# Shaping a nanobody against a Lactiplantibacillus plantarum transcription regulator

Target sequence: MFTITATAQKYGVSNNALRYYESVGLIGPIKRDQNGIRQFSASDQEMVNRIVHLRQLGASIKEIQQYSFRPEEVTLERTVALKKISVTSKRRSRSTRGAN

Starting nanobody: QVQLVESGGGLVQAGASLRLSCAASGSISYSDSELMGWYRQAPGKQRELVAAILLENGSANYADSVKGRFTISRDRAKNMVYLQMNSLKPEDTAVYYCNFFDLLKITADDSWGQGTQVTVSS

Co-folded model of the target and the binder:
């Protein structure tokens, strides 16, 4: 279990980015301990890591939201989404780390 | 489950070229969810993405600071990924790391190589 600050440092994002990812449903809901402090589980960290990689490839938050994140499920919709992200990465041809 | 070994770093003059190599082994199928990339870390700085490549089709993405100078490529037959670094600048001085990540079999921790030092003198 990691705090929001430890998670942000591990994955190279801001605390605000992690709150935003939770607010738009890309991660979480993140459980809180008895003191109200967010505790990121191993599965929460896996999802953060995927989002960071997709953002580095140039995917927008909207594109990532359209994705199925069931790791055990391989579907035509997931295959099409992966190809769409690959096409988007080619069109952008540059690293993007800015705010969306 | 994936093991990565970098090579090809060294000390060079500004304007020179180097080619980094990453030998990969383990569970790599060259699917459209599998990524490899090069990251670098200078002393006192955060590790940053340099270039990434989708293993299935070779689509590549680059940091703005290296675009036009660096080229990432892969050789499926040899299970290798390369970083050709041209027109090197002192600002490129860093430890360069090879990375593997699968967008579908996600993990909290990526596979990383040990790193190879690149030093560019003015």
């Amino acid at each position: 279990m990691f705090t929001i600050t430890a998670t942000a440092q591990k994955y190279g994002v801001s605390n605000n980015a992690l709150r935003y990812y939770e607010s738009v449903g890309l991660i979480g809901p993140i459980k809180r301990d008895q003191n109200g402090i967010r505790q990121f589980s191993a599965s929460d960290q896996e999802m953060v890591n995927r989002i960071v990689h997709l953002r580095q490839l140039g995917a927008s938050i909207k594109e990532i939201q359209q994705y199925s994140f069931r790791p055990e499920e391989v579907t035509l919709e997931r295959t099409v989404a992966l190809k769409k992200i690959s096409v988007t990465s080619k069109r952008r041809s540059r690293s993007t780390r800015g705010a969306n | 489950q994936v093991q990565l070994v970098e090579s090809g770093g060294g000390l060079v003059q500004a304007g020179a070229s180097l080619r980094l190599s990453c030998a990969a082994s383990g569970s790599i199928s060259y699917s459209d969810s599998e990524l490899m990339g090069w990251y670098r870390q200078a002393p006192g700085k955060q590790r940053e993405l340099v270039a990434a490549i989708l293993l299935e089709n070779g689509s590549a993405n680059y940091a703005d600071s290296v675009k036009g100078r660096f080229t990432i490529s892969r050789d499926r037959a040899k299970n290798m990924v390369y970083l050709q670094m041209n027109s090197l600048k002192p600002e490129d001085t860093a430890v360069y790391y090879c990375n593997f990540f699968d967008l579908l079999k996600i993990t909290a921790d990526d596979s990383w190589g040990q790193g190879t030092q690149v030093t560019v003198s003015s």

The site is largely helical, centred on target residues E46 to L57, with K10 and Y11 alongside. The nanobody meets it mainly through its CDR3 loop, while framework residues Y39 and L49 touch target Q56. Numbering is sequential along each chain and follows no antibody scheme.

Nothing here is measured: all structures and effects on binding are computed predictions. Each trial modifies the baseline, meaning the best design so far. Substitutions always belong to the binder.

## Trial 1: N61Y

In CDR2, N61 hydrogen-bonds to the backbone of target Q56. The variant is predicted to be a stronger binder and becomes the baseline. In a shifted pose, Y61 keeps that bond and packs against target Q56 and L57. The broad ring plausibly covers this surface better, although binder F101 and L103 give up some contacts.

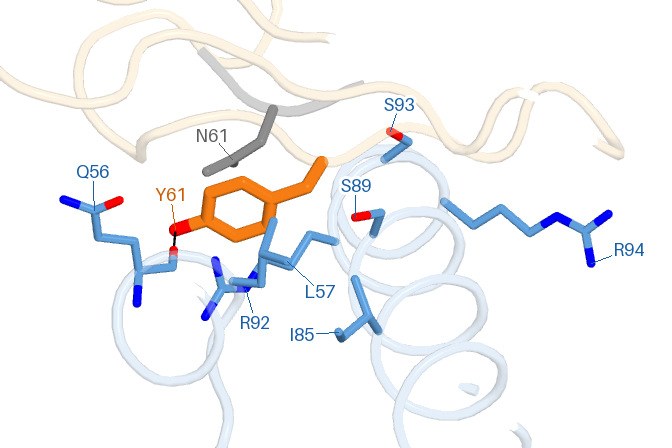
N61Y near target Q56 and L57, with the old side chain gray, the new one orange and target residues blue. Each close-up shows one of several predicted models, with close polar atoms joined by dashes; the text counts only contacts that most of the models share.

## Trial 2: S59T/I106R/T107K

CDR2 residue S59 only grazes target S86. In CDR3, I106 packs against target N49 and R50, and the T107 backbone bonds to N49. The predicted grip loosens greatly. The nanobody docks differently, with all three new residues making only glancing contact. Positive charges may be unwelcome near target R50, but no single substitution can be blamed.

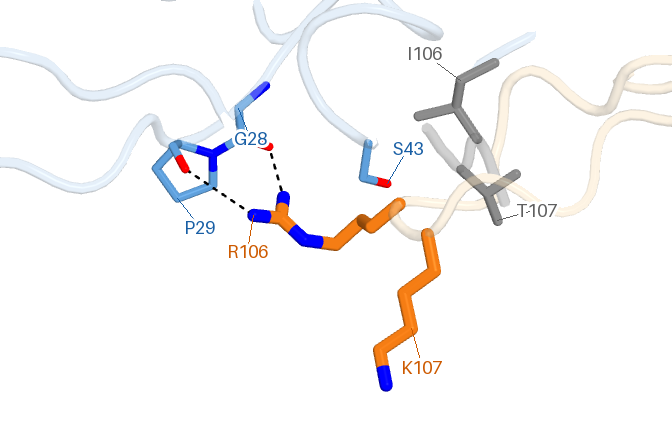
I106R/T107K with target G28, P29 and S43, the baseline superposed on the variant.

## Trial 3: D32E/S33G/D109S

D32 and S33 in CDR1 brush target L82, while D109 in CDR3 forms a salt bridge with target K10. The computed result is a gain in binding, and all three substitutions carry forward. E32 packs against target T79, G33 has no steady partner, and S109 loses the salt bridge. As the pose shifts, binder F101 regains target N49 and R50, and I106 reaches M47. This packing may explain the gain, which belongs to the set as a whole.

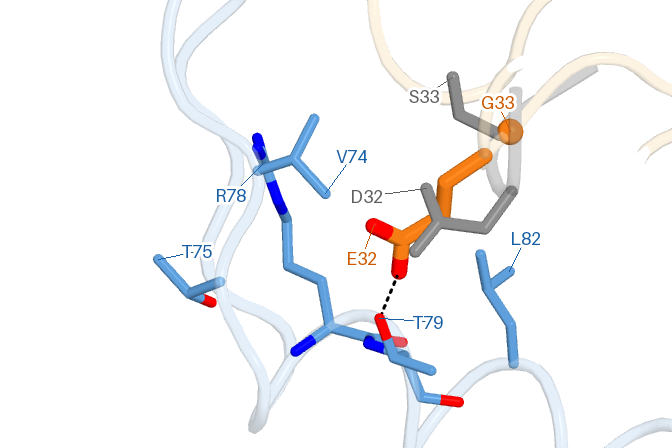
D32E/S33G near target R78, T79 and L82, the baseline superposed on the variant.

## Trial 4: L35G

L35 in CDR1 rests against target L57. The variant is predicted to be a much weaker binder, and no reliable docking emerges. Glycine has no side chain, so it probably removes a useful nonpolar contact and may also loosen the loop.

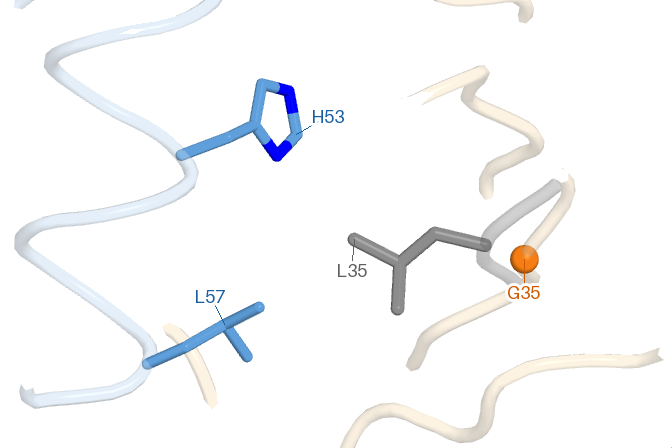
L35G placed in the baseline pose, beside target H53 and L57.

## Trial 5: Y61N

Y61 bonds to the backbone of target Q56 and packs against L57. With asparagine restored, the modelled grip loosens sharply. N61 makes both contacts too, so they alone do not explain the loss. However, the pose shifts and binder I106 leaves target E46, M47 and R50. As in trial 1, tyrosine is favored, perhaps because its bulk helps seat the nanobody.

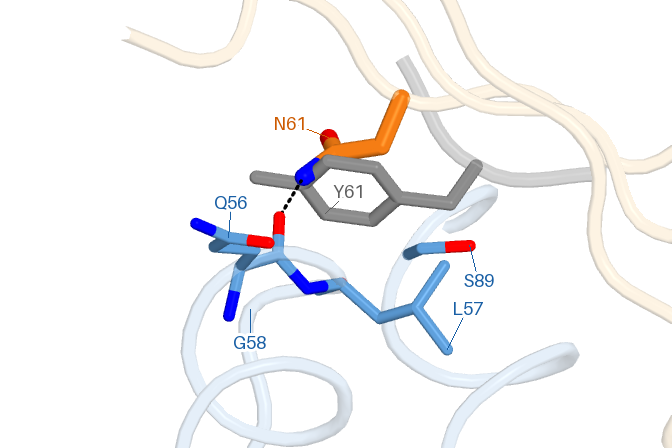
Y61N near target Q56, L57 and G58.

## Trial 6: F101P

F101 in CDR3 lies against target N49, R50 and H53. The prediction is a large loss of binding, with no dependable pose. Proline lacks the aromatic face and restricts the backbone, and either change could matter.

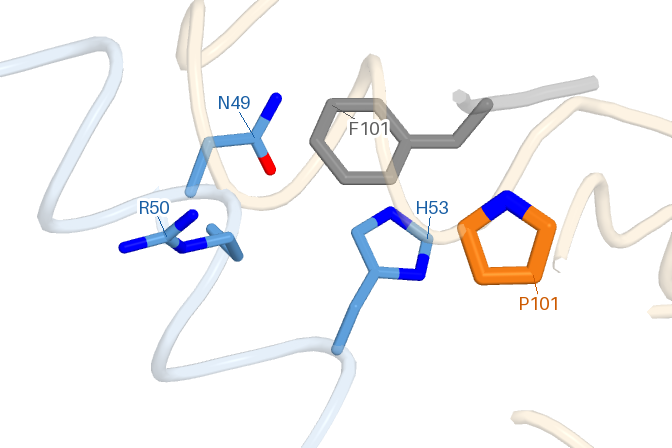
F101P placed in the baseline pose, beside target N49, R50 and H53.

## Trial 7: F101H

The same phenylalanine, packed against target N49, R50 and H53, now becomes histidine. This variant is expected to bind far more weakly, and its placement is uncertain. Histidine is aromatic but smaller and more polar. Together with the proline result, this suggests a need for a broad, nonpolar ring.

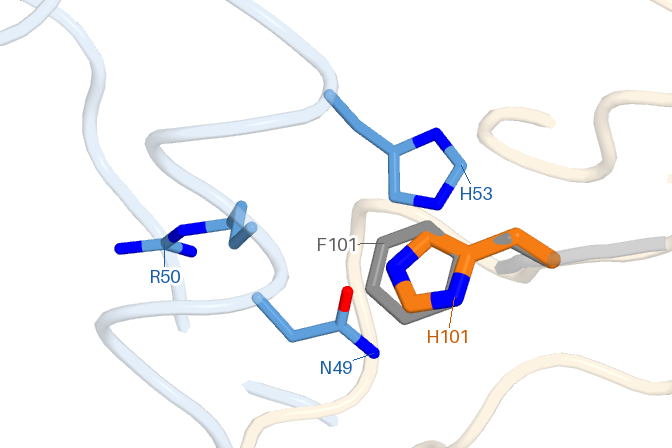
F101H placed in the baseline pose, beside target N49, R50 and H53.

## Trial 8: A108G

The backbone of A108 in CDR3 hydrogen-bonds to target Y11 and N49. The predicted grip slackens greatly. G108 loses these bonds and merely skims target E46, while binder I106 loses its packing on E46, M47 and R50. Glycine has the same backbone bonding groups, so its extra flexibility is the likely problem.

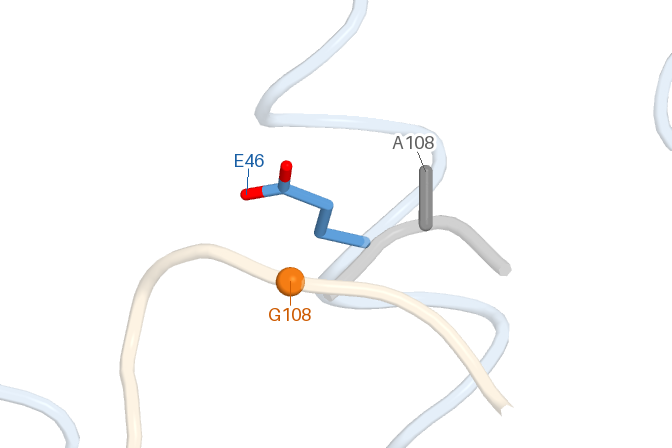
A108G near target E46, the baseline superposed on the variant.

## Trial 9: L104F/I106M/A108E

In CDR3, L104 grazes target Y67, I106 packs against E46, M47 and R50, and A108 bonds to Y11 and N49. Computed binding falls far below the baseline. F104 now packs against target Y67, R78 and L82, while the M106 and E108 backbones bond to R50 and E46, respectively. Yet the original contacts at 106 and 108 vanish, as does binder T107's bond to N49. The new contacts apparently cannot compensate.

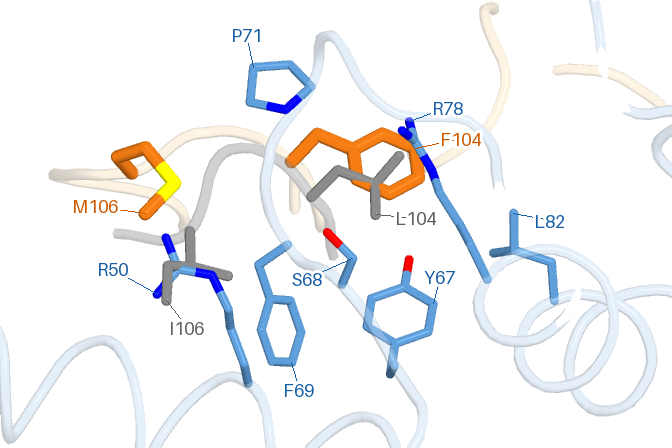
L104F/I106M near target R50, Y67, R78 and L82.

## Trial 10: D110E

D110 in CDR3 hydrogen-bonds to target N49 and H53 and also packs against H53. The variant is a much weaker binder in the prediction. E110 keeps the bonds but not the packing, and binder I106 again leaves target E46, M47 and R50. The charge is unchanged, so the longer side chain probably displaces the loop.

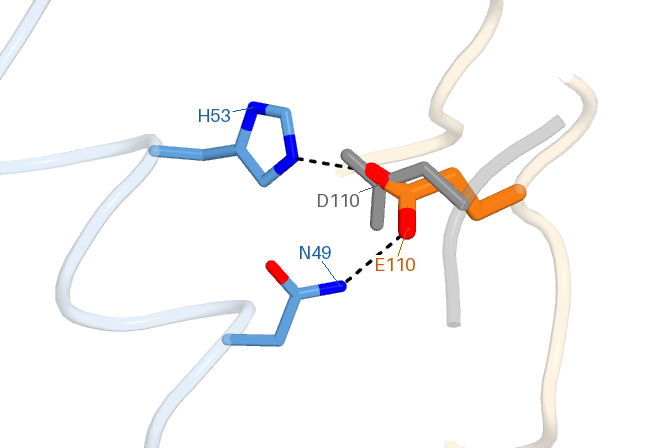
D110E with target N49 and H53.

## Trial 11: G33Y/L103D/I106W

G33 has no steady partner, L103 in CDR3 packs against target L54, and I106 against E46, M47 and R50. The expected grip loosens severely, and no credible pose is found. Aspartate suits a leucine neighbor poorly, and the large rings may crowd the interface, but these effects cannot be separated.

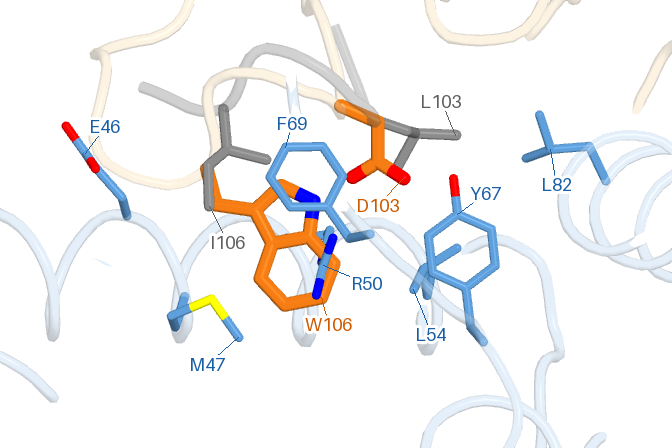
L103D/I106W placed in the baseline pose, near target E46, M47, R50 and L54.

## Trial 12: A52L

A52 in CDR2 sits at the edge of contact with target L57. The modelled result is a large loss of binding. L52 packs against target Q56, but the pose shifts and binder I106 loses E46, M47 and R50. The added bulk may lever CDR3 out of place.

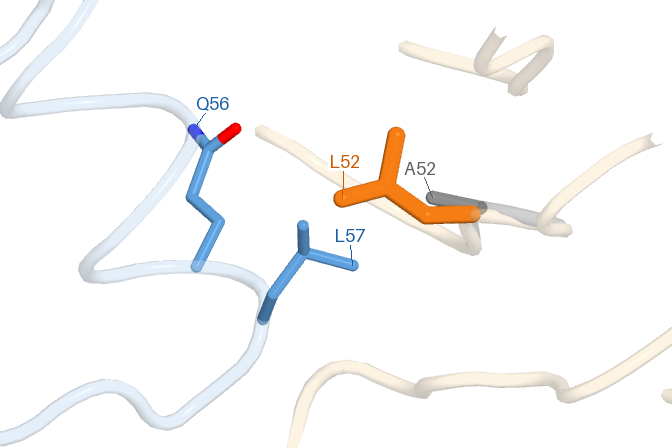
A52L near target Q56 and L57, the baseline superposed on the variant.

## Trial 13: I106P

I106 packs against target E46, M47 and R50. The variant is predicted to be a stronger binder and becomes the baseline. The pose shifts, yet P106 keeps the same partners, so its contact pattern does not explain the gain. Proline may hold the loop in a suitable shape while still offering a compact, nonpolar surface.

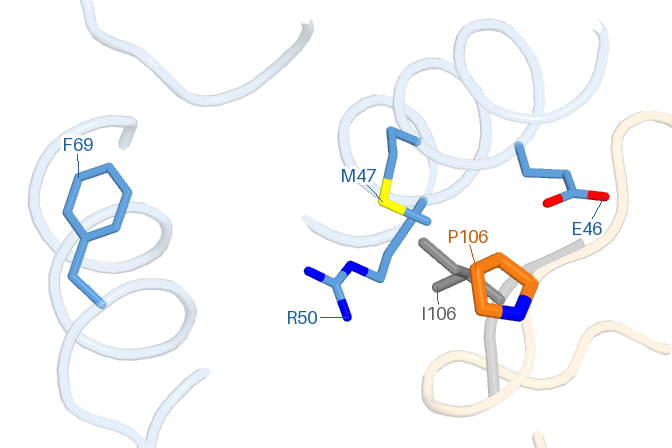
I106P with target E46, M47, R50 and F69.

## Trial 14: T107K

The T107 backbone hydrogen-bonds to target N49. The computed grip loosens greatly. The nanobody adopts a different pose, where K107 loses the bond and only brushes target E46 and R50. Branched threonine may support a loop shape that long, charged lysine does not. This substitution is damaging on its own and may have contributed in trial 2.

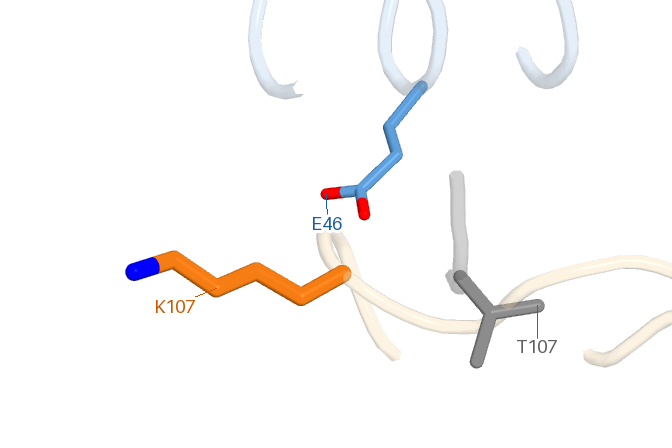
T107K near target E46, the baseline superposed on the variant.

## Trial 15: G33Q/N57S/T107K

In the current baseline, G33 grazes target L76, N57 in CDR2 hydrogen-bonds to E77, and T107 bonds to N49. Predicted binding drops steeply, with no trustworthy docking. Serine may be too short to reach E77, but T107K could account for the loss alone.

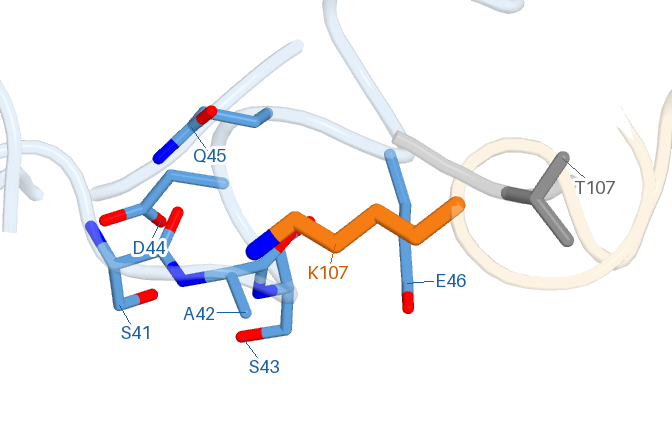
T107K placed in the baseline pose, near target A42, S43, Q45 and E46.

## Trial 16: F101G/L103I/L104D

F101 packs against target N49, R50 and H53, L103 against L54 and L76, and L104 against Y67 and L76. The variant is predicted to be a far weaker binder, and its pose is unresolved. Removing the ring and putting a charge on a nonpolar patch probably both hurt, though neither is isolated here.

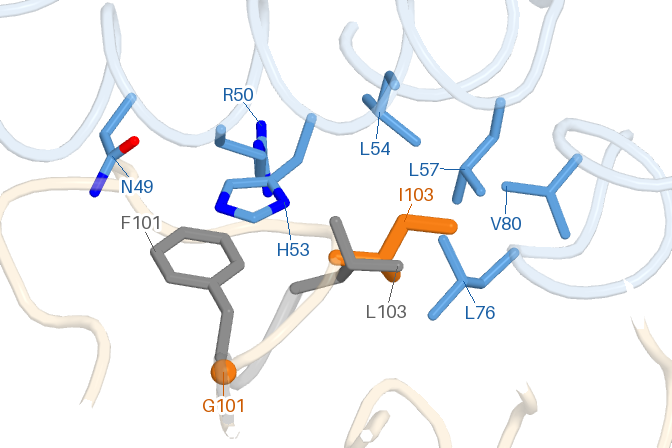
F101G/L103I placed in the baseline pose, near target R50, H53, L54 and L76.

## The resulting design

The best design carries D32E/S33G/N61Y/I106P/D109S. It is predicted to bind far better than the starting nanobody, with a confidently modelled interface.

Final sequence: QVQLVESGGGLVQAGASLRLSCAASGSISYSEGELMGWYRQAPGKQRELVAAILLENGSAYYADSVKGRFTISRDRAKNMVYLQMNSLKPEDTAVYYCNFFDLLKPTASDSWGQGTQVTVSS

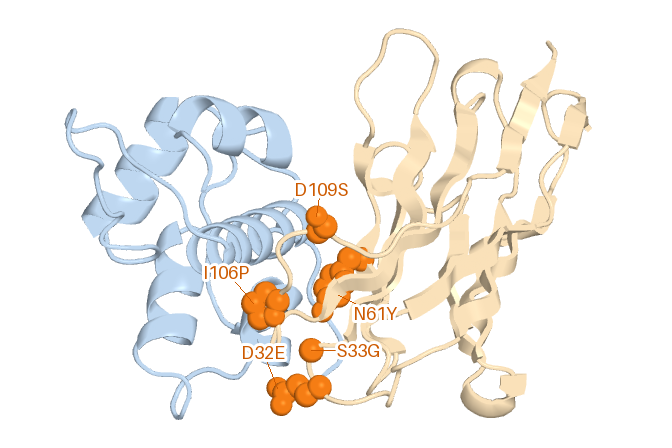
The final complex, with the target pale blue, the binder pale orange and side chains that differ from the start as orange spheres.

## What this target wants

The predictions favor a well-shaped CDR3 along the target helix spanning E46 to H53. Binder position 101 prefers phenylalanine against N49, R50 and H53, and 106 prefers proline against E46, M47 and R50. Binder T107 and A108 supply backbone bonds to target N49, with A108 also reaching Y11. At 110, the short aspartate suits target N49 and H53.

Around this core, the models favor leucine at binder 35 and tyrosine at 61 against target L57, and a small residue at 52. Binder L103 and L104 cover target L54, Y67 and L76, Y39 bonds to Q56, and N57 bonds to E77, although none is tested alone. The salt bridge to target K10 appears dispensable.

The predictions argue against glycine at 35 or 108, proline or histidine at 101, lysine at 107, and extra bulk at 52 or 110. Above all, they disfavor new contacts that come at the cost of binder position 106 packing against target E46, M47 and R50.